# Reading a nanobody interface on a PadR-family regulator

A proline on a helix is the most distinctive feature of this site: a rigid, greasy patch with charged and polar residues around it. It belongs to a bacterial PadR family transcriptional regulator, one of a family of DNA-binding proteins. The binder is a nanobody. Structures and outcomes here are all computed, not measured: the effects on binding are plausible, but they remain predictions.

Target sequence: MSVKQYPSKHDFERGDSASGLSGRRRRGKLFDSAQFQLVLLRLIADHDRHGYELMRDIEERTGGNYVPSPGVVYPTLTLLVEMGLIAETDMSGSRKIFTITDAGRAKLAKHADQAQHLLSRIDSLRDKTSRADTTPVRRAMGNLREVLMSRLFRSDTTNKQILEAARIIDEAAGQIERLQLR

Starting nanobody sequence: QVQLVESGGGVVQPGRSLRLSCAASGSTSSIIIMGWYRQAPGKQRELVASIVIEGGYTNYADSVKGRFTISRDNSKNTMYLQMNSLKPEDTAVYYCYARVGPDGPRRPGDYTTYWGQGTQVTVSS

Co-folded model of the target and the binder:
Amino acid sequence: MSVKQYPSKHDFERGDSASGLSGRRRRGKLFDSAQFQLVLLRLIADHDRHGYELMRDIEERTGGNYVPSPGVVYPTLTLLVEMGLIAETDMSGSRKIFTITDAGRAKLAKHADQAQHLLSRIDSLRDKTSRADTTPVRRAMGNLREVLMSRLFRSDTTNKQILEAARIIDEAAGQIERLQLR
Amino acid sequence: QVQLVESGGGVVQPGRSLRLSCAASGSTSSIIIMGWYRQAPGKQRELVASIVIEGGYTNYADSVKGRFTISRDNSKNTMYLQMNSLKPEDTAVYYCYARVGPDGPRRPGDYTTYWGQGTQVTVSS
């Protein structure tokens, strides 16, 4: 979902109405629809697993640099079941496990080179500093939140100031998205 | 409750285009997937195209890839299916559908599916 999916949630825990729906919002997605489906399908082929395990596996592989949203993952899994590419196993009172079907294996075989390329791209996001401490980023985000709460979300704040703050945040997101991550 | 109303069906010659619309009303904020199924006489209902509301991820049946485009206008709660280069085998009743989750888009669960009444598309020379 591009950087906007994850950071937007953390940036505006308290009522962010901004969405990624401007048809351009982004070229910022890491995967298009077909690519994302293929990634999920490939990971399920390796091991039957729950939806949350898919998100955790991707987070672990990327060192936290990319984590797909539950609001994208779960509906996409539903579509893969609808297409007959994966199946659910009912768990009493619990989370569903997804397993690949013969049709799903056939689709993977047809796109095997692409699936491998996509996994390599995911692994490359971990980079050589996979043990990098994310504390500086977490701290900076906390500081931004505090500044917004204490300075900008006040009764005497003008619409002009709100729009300018939004522009600054959008610009920062764009610069982060364009970072050269080796 | 979600209500879906389709429009835009009709009779066209092969190679021509149609645009189907699906207007959603009711509790639309809980919709997580919208899309289209079709059913030709004597055949099972089949998925044509769908869109995941969060993220805008689209999916198409192999038989329509490159010819059909699904899109959505959030401001009007309306979904569209642009059908280009129509073939006789596209003849079917087209149904709009929406899936609604128990806690919105972020939780797995048994989704409730709502259907429109269908609109006929006939492609014949």

Numbers run sequentially along each chain, so they are not standard antibody numbers. In the starting model, the binder's Ile32 and Ile33 (CDR1) and Val52 (CDR2) rest against the target's Pro75. Binder Arg99 (CDR3) pairs with target Glu82, and binder Asp110 (CDR3) pairs with target Lys96. Each mutant below is compared with the working design, the best found up to that point.

## Glycine 55 to tyrosine, tyrosine 57 to arginine, aspartate 110 to glutamine

Problem: In CDR2, the backbone of Gly55 hydrogen-bonds to target Lys29. Tyr57 lies against target Lys29, Ser33, Phe36 and Val72, and its side chain hydrogen-bonds to the backbone of Phe31. In CDR3, Asp110 forms a salt bridge with target Lys96. What happens when all three change?

Solution: The mutant is predicted to be deleterious, and the working design stays as it was. The model does not place the new side chains reliably, so their contacts cannot be read. One likely factor is charge: glutamine cannot form a salt bridge with Lys96, though the three effects cannot be separated.

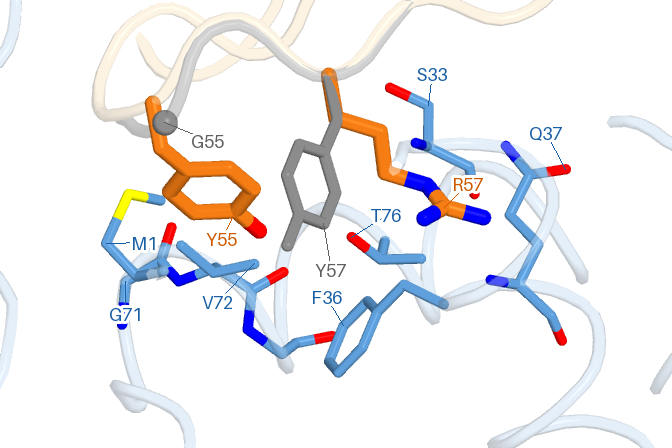
Close-up of tyrosine 57 to arginine and glycine 55 to tyrosine, laid onto the earlier pose, with the old side chains gray, the new ones orange and target residues including Ser33, Phe36 and Val72 blue. Here and below, any dashes link polar atoms that lie close in one sampled model; the discussion ignores those that don't recur across predictions.

## Tyrosine 57 to serine, glycine 101 to lysine, arginine 106 to proline

Problem: Tyr57 has the contacts just described. In CDR3, Gly101 has no lasting contact with the target, and Arg106 only grazes target Pro70, Gly71 and Tyr74. Can the interface absorb this trio?

Solution: It is predicted to be strongly deleterious, so the working design is unchanged. No trustworthy arrangement emerges for the new residues. Serine is much smaller than tyrosine and has no aromatic ring, which probably costs contact with Phe36 and Val72, but the other substitutions may contribute.

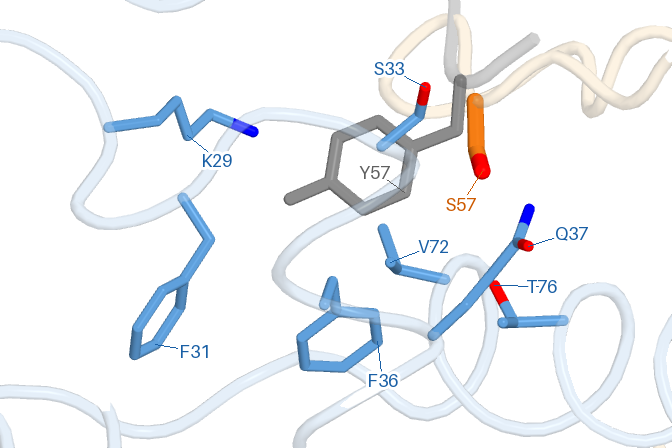
Close-up of tyrosine 57 to serine, with target residues including Lys29, Phe31, Phe36 and Val72.

## Tyrosine 57 to glycine

Problem: This mutant isolates position 57. The whole side chain of Tyr57 goes, along with its contacts to target Lys29, Ser33, Phe36 and Val72 and its bond to the backbone of Phe31. How much does that matter?

Solution: A great deal, in this setting: the substitution alone is predicted to be strongly deleterious. The working design keeps Tyr57. The mutant's own contacts are too uncertain to describe, but glycine has no side chain to replace what tyrosine provides, which is the likely reason.

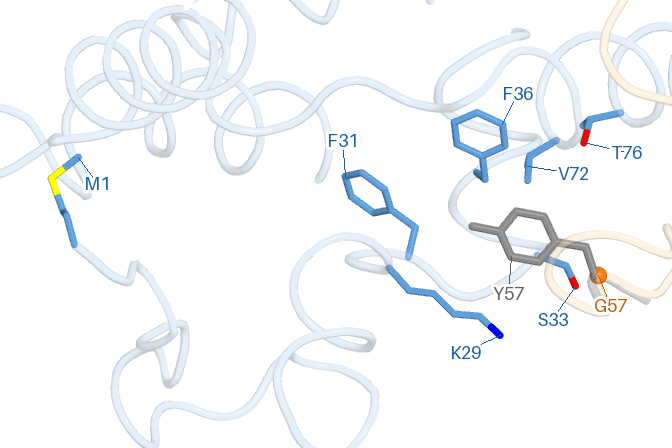
Close-up of tyrosine 57 to glycine, with target residues including Lys29, Phe31, Ser33, Phe36 and Val72.

## Tyrosine 111 to leucine

Problem: Tyr111, in CDR3, lies against target Thr78. Leucine is also hydrophobic, but it is smaller and not aromatic. Is greasiness enough here?

Solution: Apparently not. The substitution is predicted to be deleterious, and Tyr111 stays in the working design. Leucine's position in the model is unreliable; loss of the aromatic ring is a plausible cause.

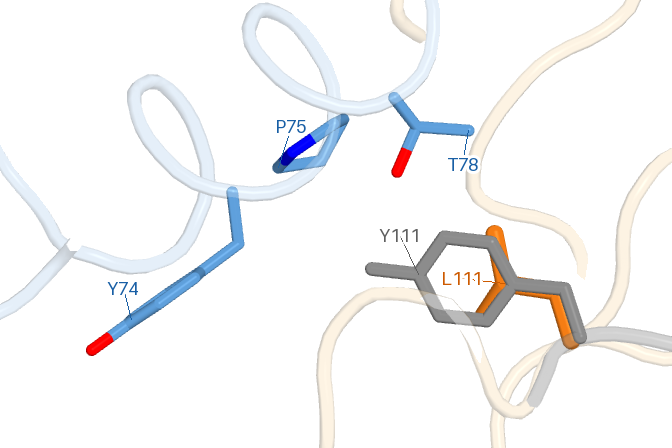
Close-up of tyrosine 111 to leucine, laid onto the earlier pose, with target Tyr74, Pro75 and Thr78.

## Valine 52 to threonine

Problem: Val52, in CDR2, rests on target Pro75. Threonine has nearly the same size but exchanges a methyl group for a hydroxyl. Does so small a change register?

Solution: Yes, this mutant is predicted to be deleterious, and the working design retains Val52. The new contacts are not resolved. Since size hardly changes, the added polarity beside a nonpolar proline is the likelier problem.

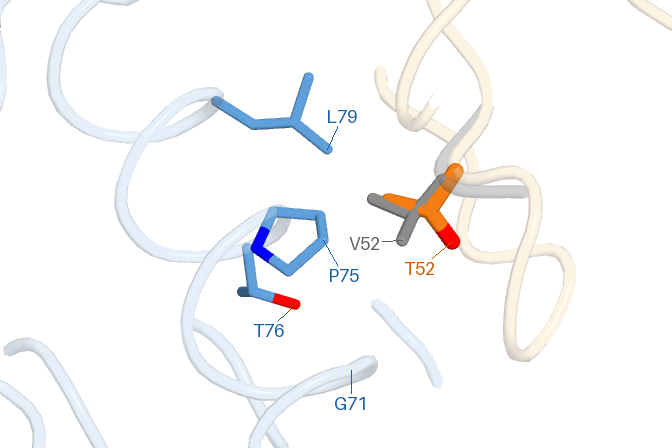
Close-up of valine 52 to threonine, with target Gly71, Pro75, Thr76 and Leu79.

## Glycine 55 to leucine, glycine 56 to phenylalanine, tyrosine 57 to phenylalanine

Problem: Here a stretch of CDR2 becomes greasier. Gly55 offers its backbone to target Lys29, Gly56 makes only slight contact with Lys29, and Tyr57 has its broad contacts and its bond to the backbone of Phe31. Does added hydrophobic bulk help?

Solution: The prediction is strongly deleterious, and nothing is carried forward. The model cannot settle where the new side chains go. Phenylalanine keeps the ring at 57 but lacks the hydroxyl needed for tyrosine's hydrogen bond; that may matter, as may the bulk added at the two glycines.

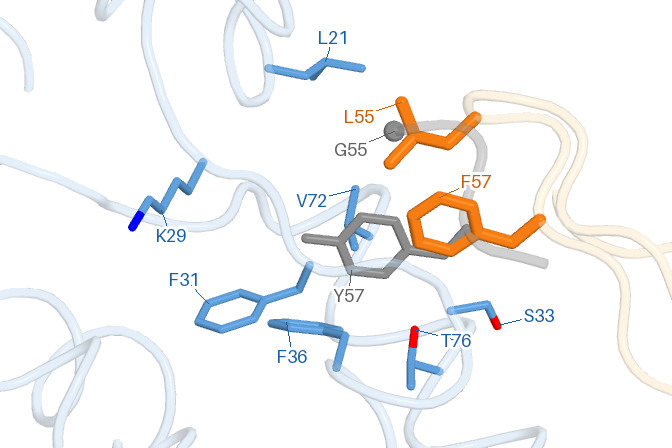
Close-up of tyrosine 57 to phenylalanine and glycine 55 to leucine, with target residues including Lys29, Phe31, Phe36 and Val72.

## Tyrosine 111 to aspartate

Problem: Position 111 returns, now with a small, negatively charged side chain in place of the tyrosine that touches target Thr78. How does it fare?

Solution: It too is predicted to be deleterious, so Tyr111 remains. Again the replacement has no well-defined placement. Aspartate, like leucine, lacks an aromatic ring, and it also brings a charge to a spot where tyrosine meets an uncharged residue.

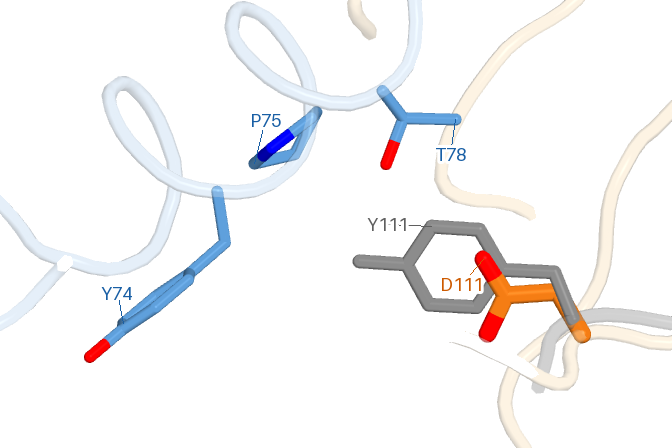
Close-up of tyrosine 111 to aspartate, laid onto the earlier pose, with target Tyr74, Pro75 and Thr78.

## Serine 50 to arginine, glutamate 54 to glutamine, tyrosine 57 to tryptophan

Problem: All three residues are in CDR2. Ser50 has a marginal contact with target Leu79. Glu54 hydrogen-bonds to target Ser69 and lies on Gly71 and Val72. Tyr57 makes its usual contacts. Can a larger aromatic at 57 succeed in this company?

Solution: The mutant is predicted to be strongly deleterious and is set aside. Its interface is too poorly defined to compare. Arginine is far larger than serine and may crowd position 50, but no single substitution can be blamed.

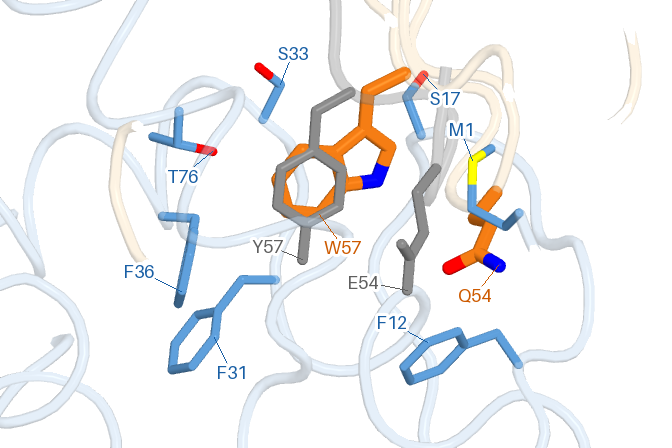
Close-up of tyrosine 57 to tryptophan and glutamate 54 to glutamine, with target residues including Phe31, Ser33, Phe36 and Thr76.

## Asparagine 59 to aspartate, proline 108 to arginine

Problem: Asn59, in CDR2, touches target Met83, while Pro108, in CDR3, lies against target Tyr74. Both substitutions introduce charge. Does the site welcome it?

Solution: Together they are predicted to be strongly deleterious, leaving the working design unchanged. No dependable contacts can be listed. Placing charge where the old residues met Met83 and Tyr74 is a likely cost, though the pair cannot be split.

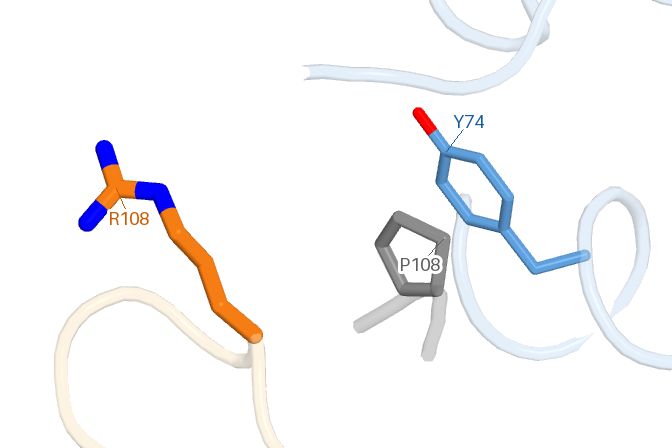
Close-up of proline 108 to arginine, laid onto the earlier pose, with target Tyr74.

## Asparagine 59 to serine

Problem: Asn59 touches target Met83. Serine is smaller but still polar and uncharged. What does this single substitution do?

Solution: It is predicted to be beneficial, and Ser59 enters the working design. In the new model it hydrogen-bonds to target Gln37 in place of the contact with Met83. A polar partner for a polar glutamine is the probable gain.

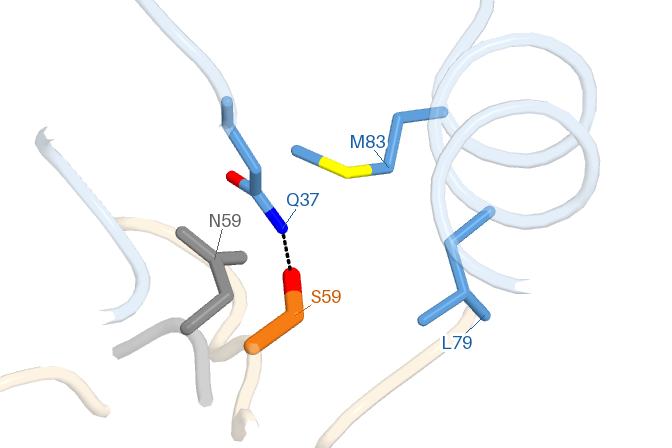
Close-up of asparagine 59 to serine, with target Gln37, Leu79 and Met83.

## Arginine 99 to lysine, arginine 106 to glycine

Problem: Both residues are in CDR3. In the working design, Arg99 forms a salt bridge with target Glu82, and Arg106 lies along target Glu146. One substitution keeps the positive charge; the other removes a whole side chain. What is the net effect?

Solution: The pair is predicted to be beneficial and is carried forward. Lys99 keeps the salt bridge with Glu82 and also rests on target Thr78, while Gly106 only skims Tyr74. The preserved charge at 99 fits the result, but how much each change contributes is unknown.

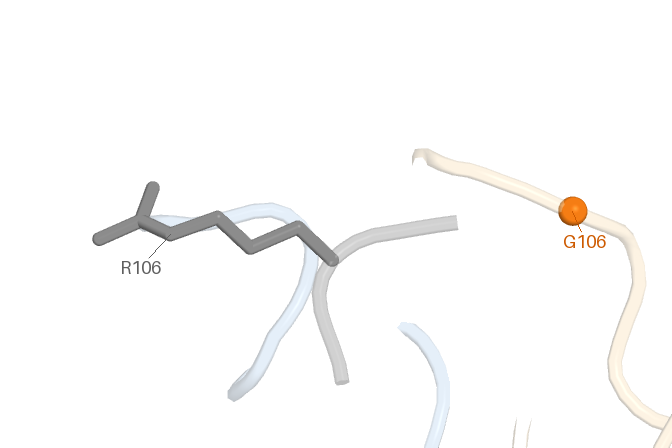
Close-up of arginine 106 to glycine, with the old binder laid onto the new pose and no target residue near enough to be drawn.

## Serine 59 to histidine, tyrosine 97 to asparagine, glycine 101 to lysine

Problem: Ser59 hydrogen-bonds to target Gln37. In CDR3, Tyr97 has only weak contact with target Leu79 and Glu82, and Gly101 has none that lasts. What does the combination bring?

Solution: It is predicted to be beneficial, and all three substitutions join the working design. His59 keeps the bond to Gln37 and also lies against Gln37 and Leu79; Asn97 and Lys101 have no steady contact. The binder shifts, and Arg107 now pairs with target Asp90. Histidine's larger ring may explain the added contact at 59, but the gain belongs to the group.

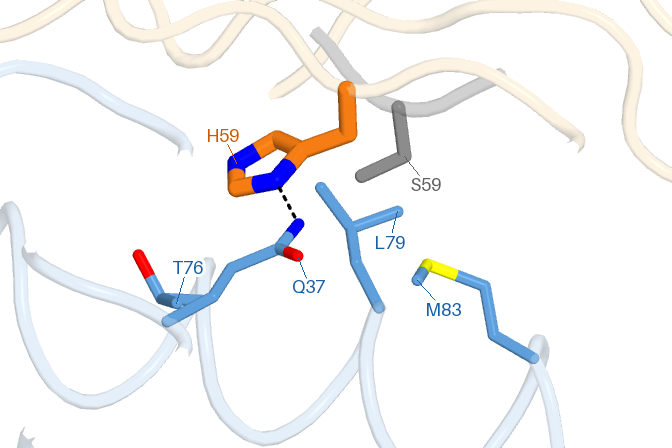
Close-up of serine 59 to histidine, with target Gln37, Thr76, Leu79 and Met83.

## Glycine 55 to proline, tyrosine 57 to phenylalanine, arginine 107 to tyrosine

Problem: Gly55 and Tyr57 keep their original contacts. Arg107, in CDR3, forms a salt bridge with target Asp90, bonds through its side chain to the backbones of Met91 and Ser94, and lies on Lys96. Can these be replaced together?

Solution: The mutant is predicted to be strongly deleterious, so the working design holds. Pro55 meets Val72 but loses the backbone bond to Lys29. Phe57 keeps much of the old surface without the bond to Phe31. Tyr107 finds new partners, including Ser150, but being uncharged it cannot replace the salt bridge with Asp90, a likely part of the loss.

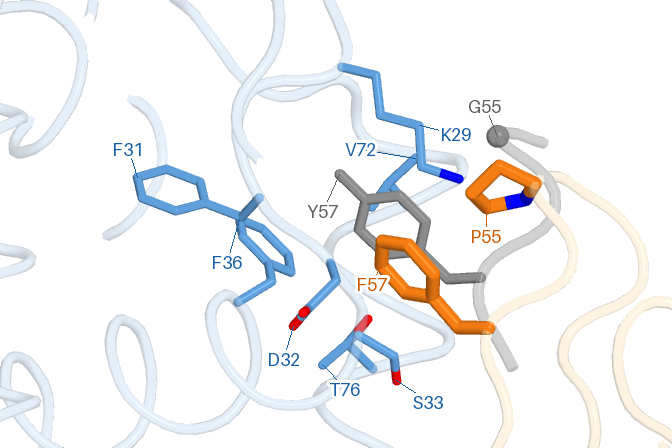
Close-up of tyrosine 57 to phenylalanine and glycine 55 to proline, with target residues including Lys29, Phe31, Ser33 and Val72.

## Isoleucine 33 to alanine, glycine 106 to arginine, proline 108 to phenylalanine

Problem: Ile33 rests on target Pro75 and Leu79. Gly106 shares a backbone-to-backbone hydrogen bond with target Ser150, and Pro108 lies against Tyr74. What follows when all three change?

Solution: The prediction is deleterious, and the working design is kept. Phe108 reaches Tyr74, Arg95 and Glu146, but Ala33 hardly meets Pro75 and Arg106 has no steady contact. The smaller alanine probably gives up useful hydrophobic contact, though the binder also shifts and the effects remain mixed.

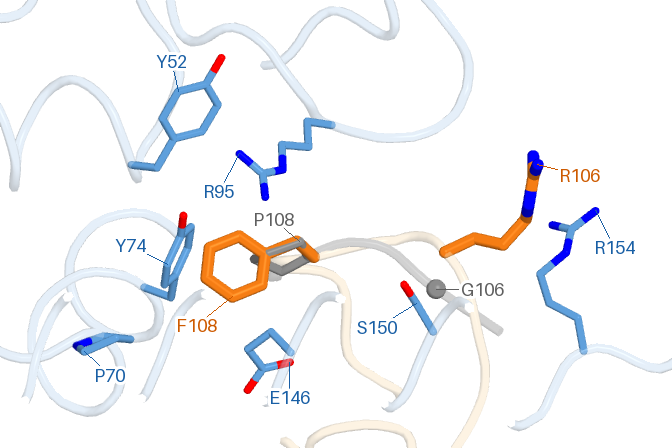
Close-up of proline 108 to phenylalanine and glycine 106 to arginine, with target residues including Tyr74, Arg95, Glu146 and Ser150.

## Glycine 55 to aspartate, tyrosine 57 to glycine, threonine 113 to alanine

Problem: Gly55 still bonds through its backbone to target Lys29, and Tyr57 still has its broad contacts. Thr113, in CDR3, has no steady contact. Tyrosine 57 to glycine has been tried alone, in the starting design. Does it behave the same way here?

Solution: No. This mutant is predicted to be beneficial and becomes the working design. Asp55 rests on Val72, Gly57 scarcely meets Ser33, and Ala113 remains without contact. The binder shifts, bringing His59 against Ser33 and Tyr37 against Glu82. These contacts do not clearly explain the gain, given what Tyr57 gave up. The lesson is that a substitution's effect can depend on its surroundings.

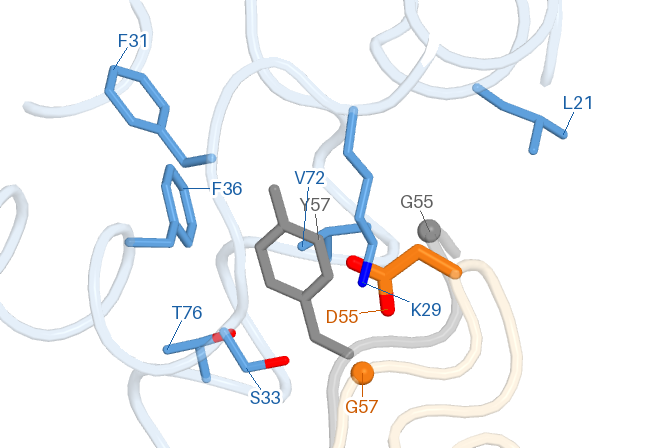
Close-up of tyrosine 57 to glycine and glycine 55 to aspartate, with target residues including Lys29, Phe31, Ser33 and Val72.

## Glycine 57 to arginine

Problem: Gly57 now has only a faint contact with target Ser33. Would a long, positively charged side chain fill the space profitably?

Solution: The substitution is predicted to be deleterious, and Gly57 stays. Arg57 does reach Lys29, Ser33, Phe36 and Val72 and bonds to the backbone of Phe31, much as Tyr57 once did. But it sets positive charge near the positive Lys29, and His59 loses its contact with Ser33. The charge clash is the likely cost.

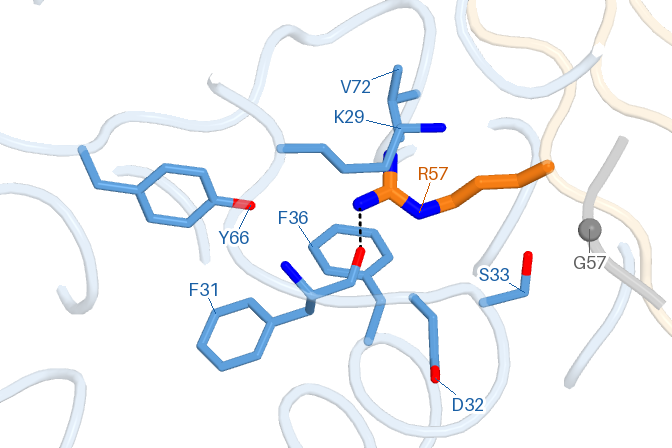
Close-up of glycine 57 to arginine, with target residues including Lys29, Phe31, Ser33, Phe36 and Val72.

## The final design

The best design is the one carrying Asp55, Gly57, His59, Asn97, Lys99, Lys101, Gly106 and Ala113. It is predicted to be a large improvement on the starting nanobody.

Final nanobody sequence: QVQLVESGGGVVQPGRSLRLSCAASGSTSSIIIMGWYRQAPGKQRELVASIVIEDGGTHYADSVKGRFTISRDNSKNTMYLQMNSLKPEDTAVYYCNAKVKPDGPGRPGDYTAYWGQGTQVTVSS

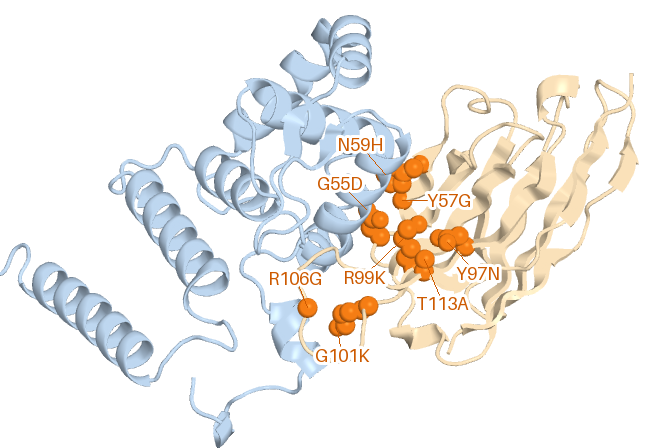
The whole final complex, target pale blue and binder pale orange, with the side chains that differ from the start as orange spheres.

## What this target wants from a binder

Around target Pro75, Thr78 and Leu79, the predictions favor hydrophobic and aromatic side chains. Val52 is preferred to threonine, and Tyr111 to leucine or aspartate, each tested alone. Ile33 probably belongs with them, but its alanine substitution came with others. Ile32 also rests on Pro75, though it was never varied.

Charge should match its partner. A positive residue at 99 suits target Glu82, and both arginine and lysine form that salt bridge. Asp110 pairs with Lys96; glutamine there appeared only in a deleterious group. Arg107 and Glu54 likewise look worth keeping, with the same doubt.

Near target Gln37, position 59 favors a polar side chain that can hydrogen-bond. Serine improves on asparagine by itself, and histidine follows in a beneficial group. Aspartate appeared only in a deleterious pair.

Positions 55 and 57 need to be judged together. Beside Gly55, tyrosine 57 is clearly preferred to glycine; in the later design with Asp55, glycine 57 works and arginine does not. The predictions therefore advise against positive charge near Lys29, and against assuming that a result in one background holds in another. At Pro108, which faces Tyr74, arginine and phenylalanine both appeared only in deleterious groups, so proline is the cautious choice.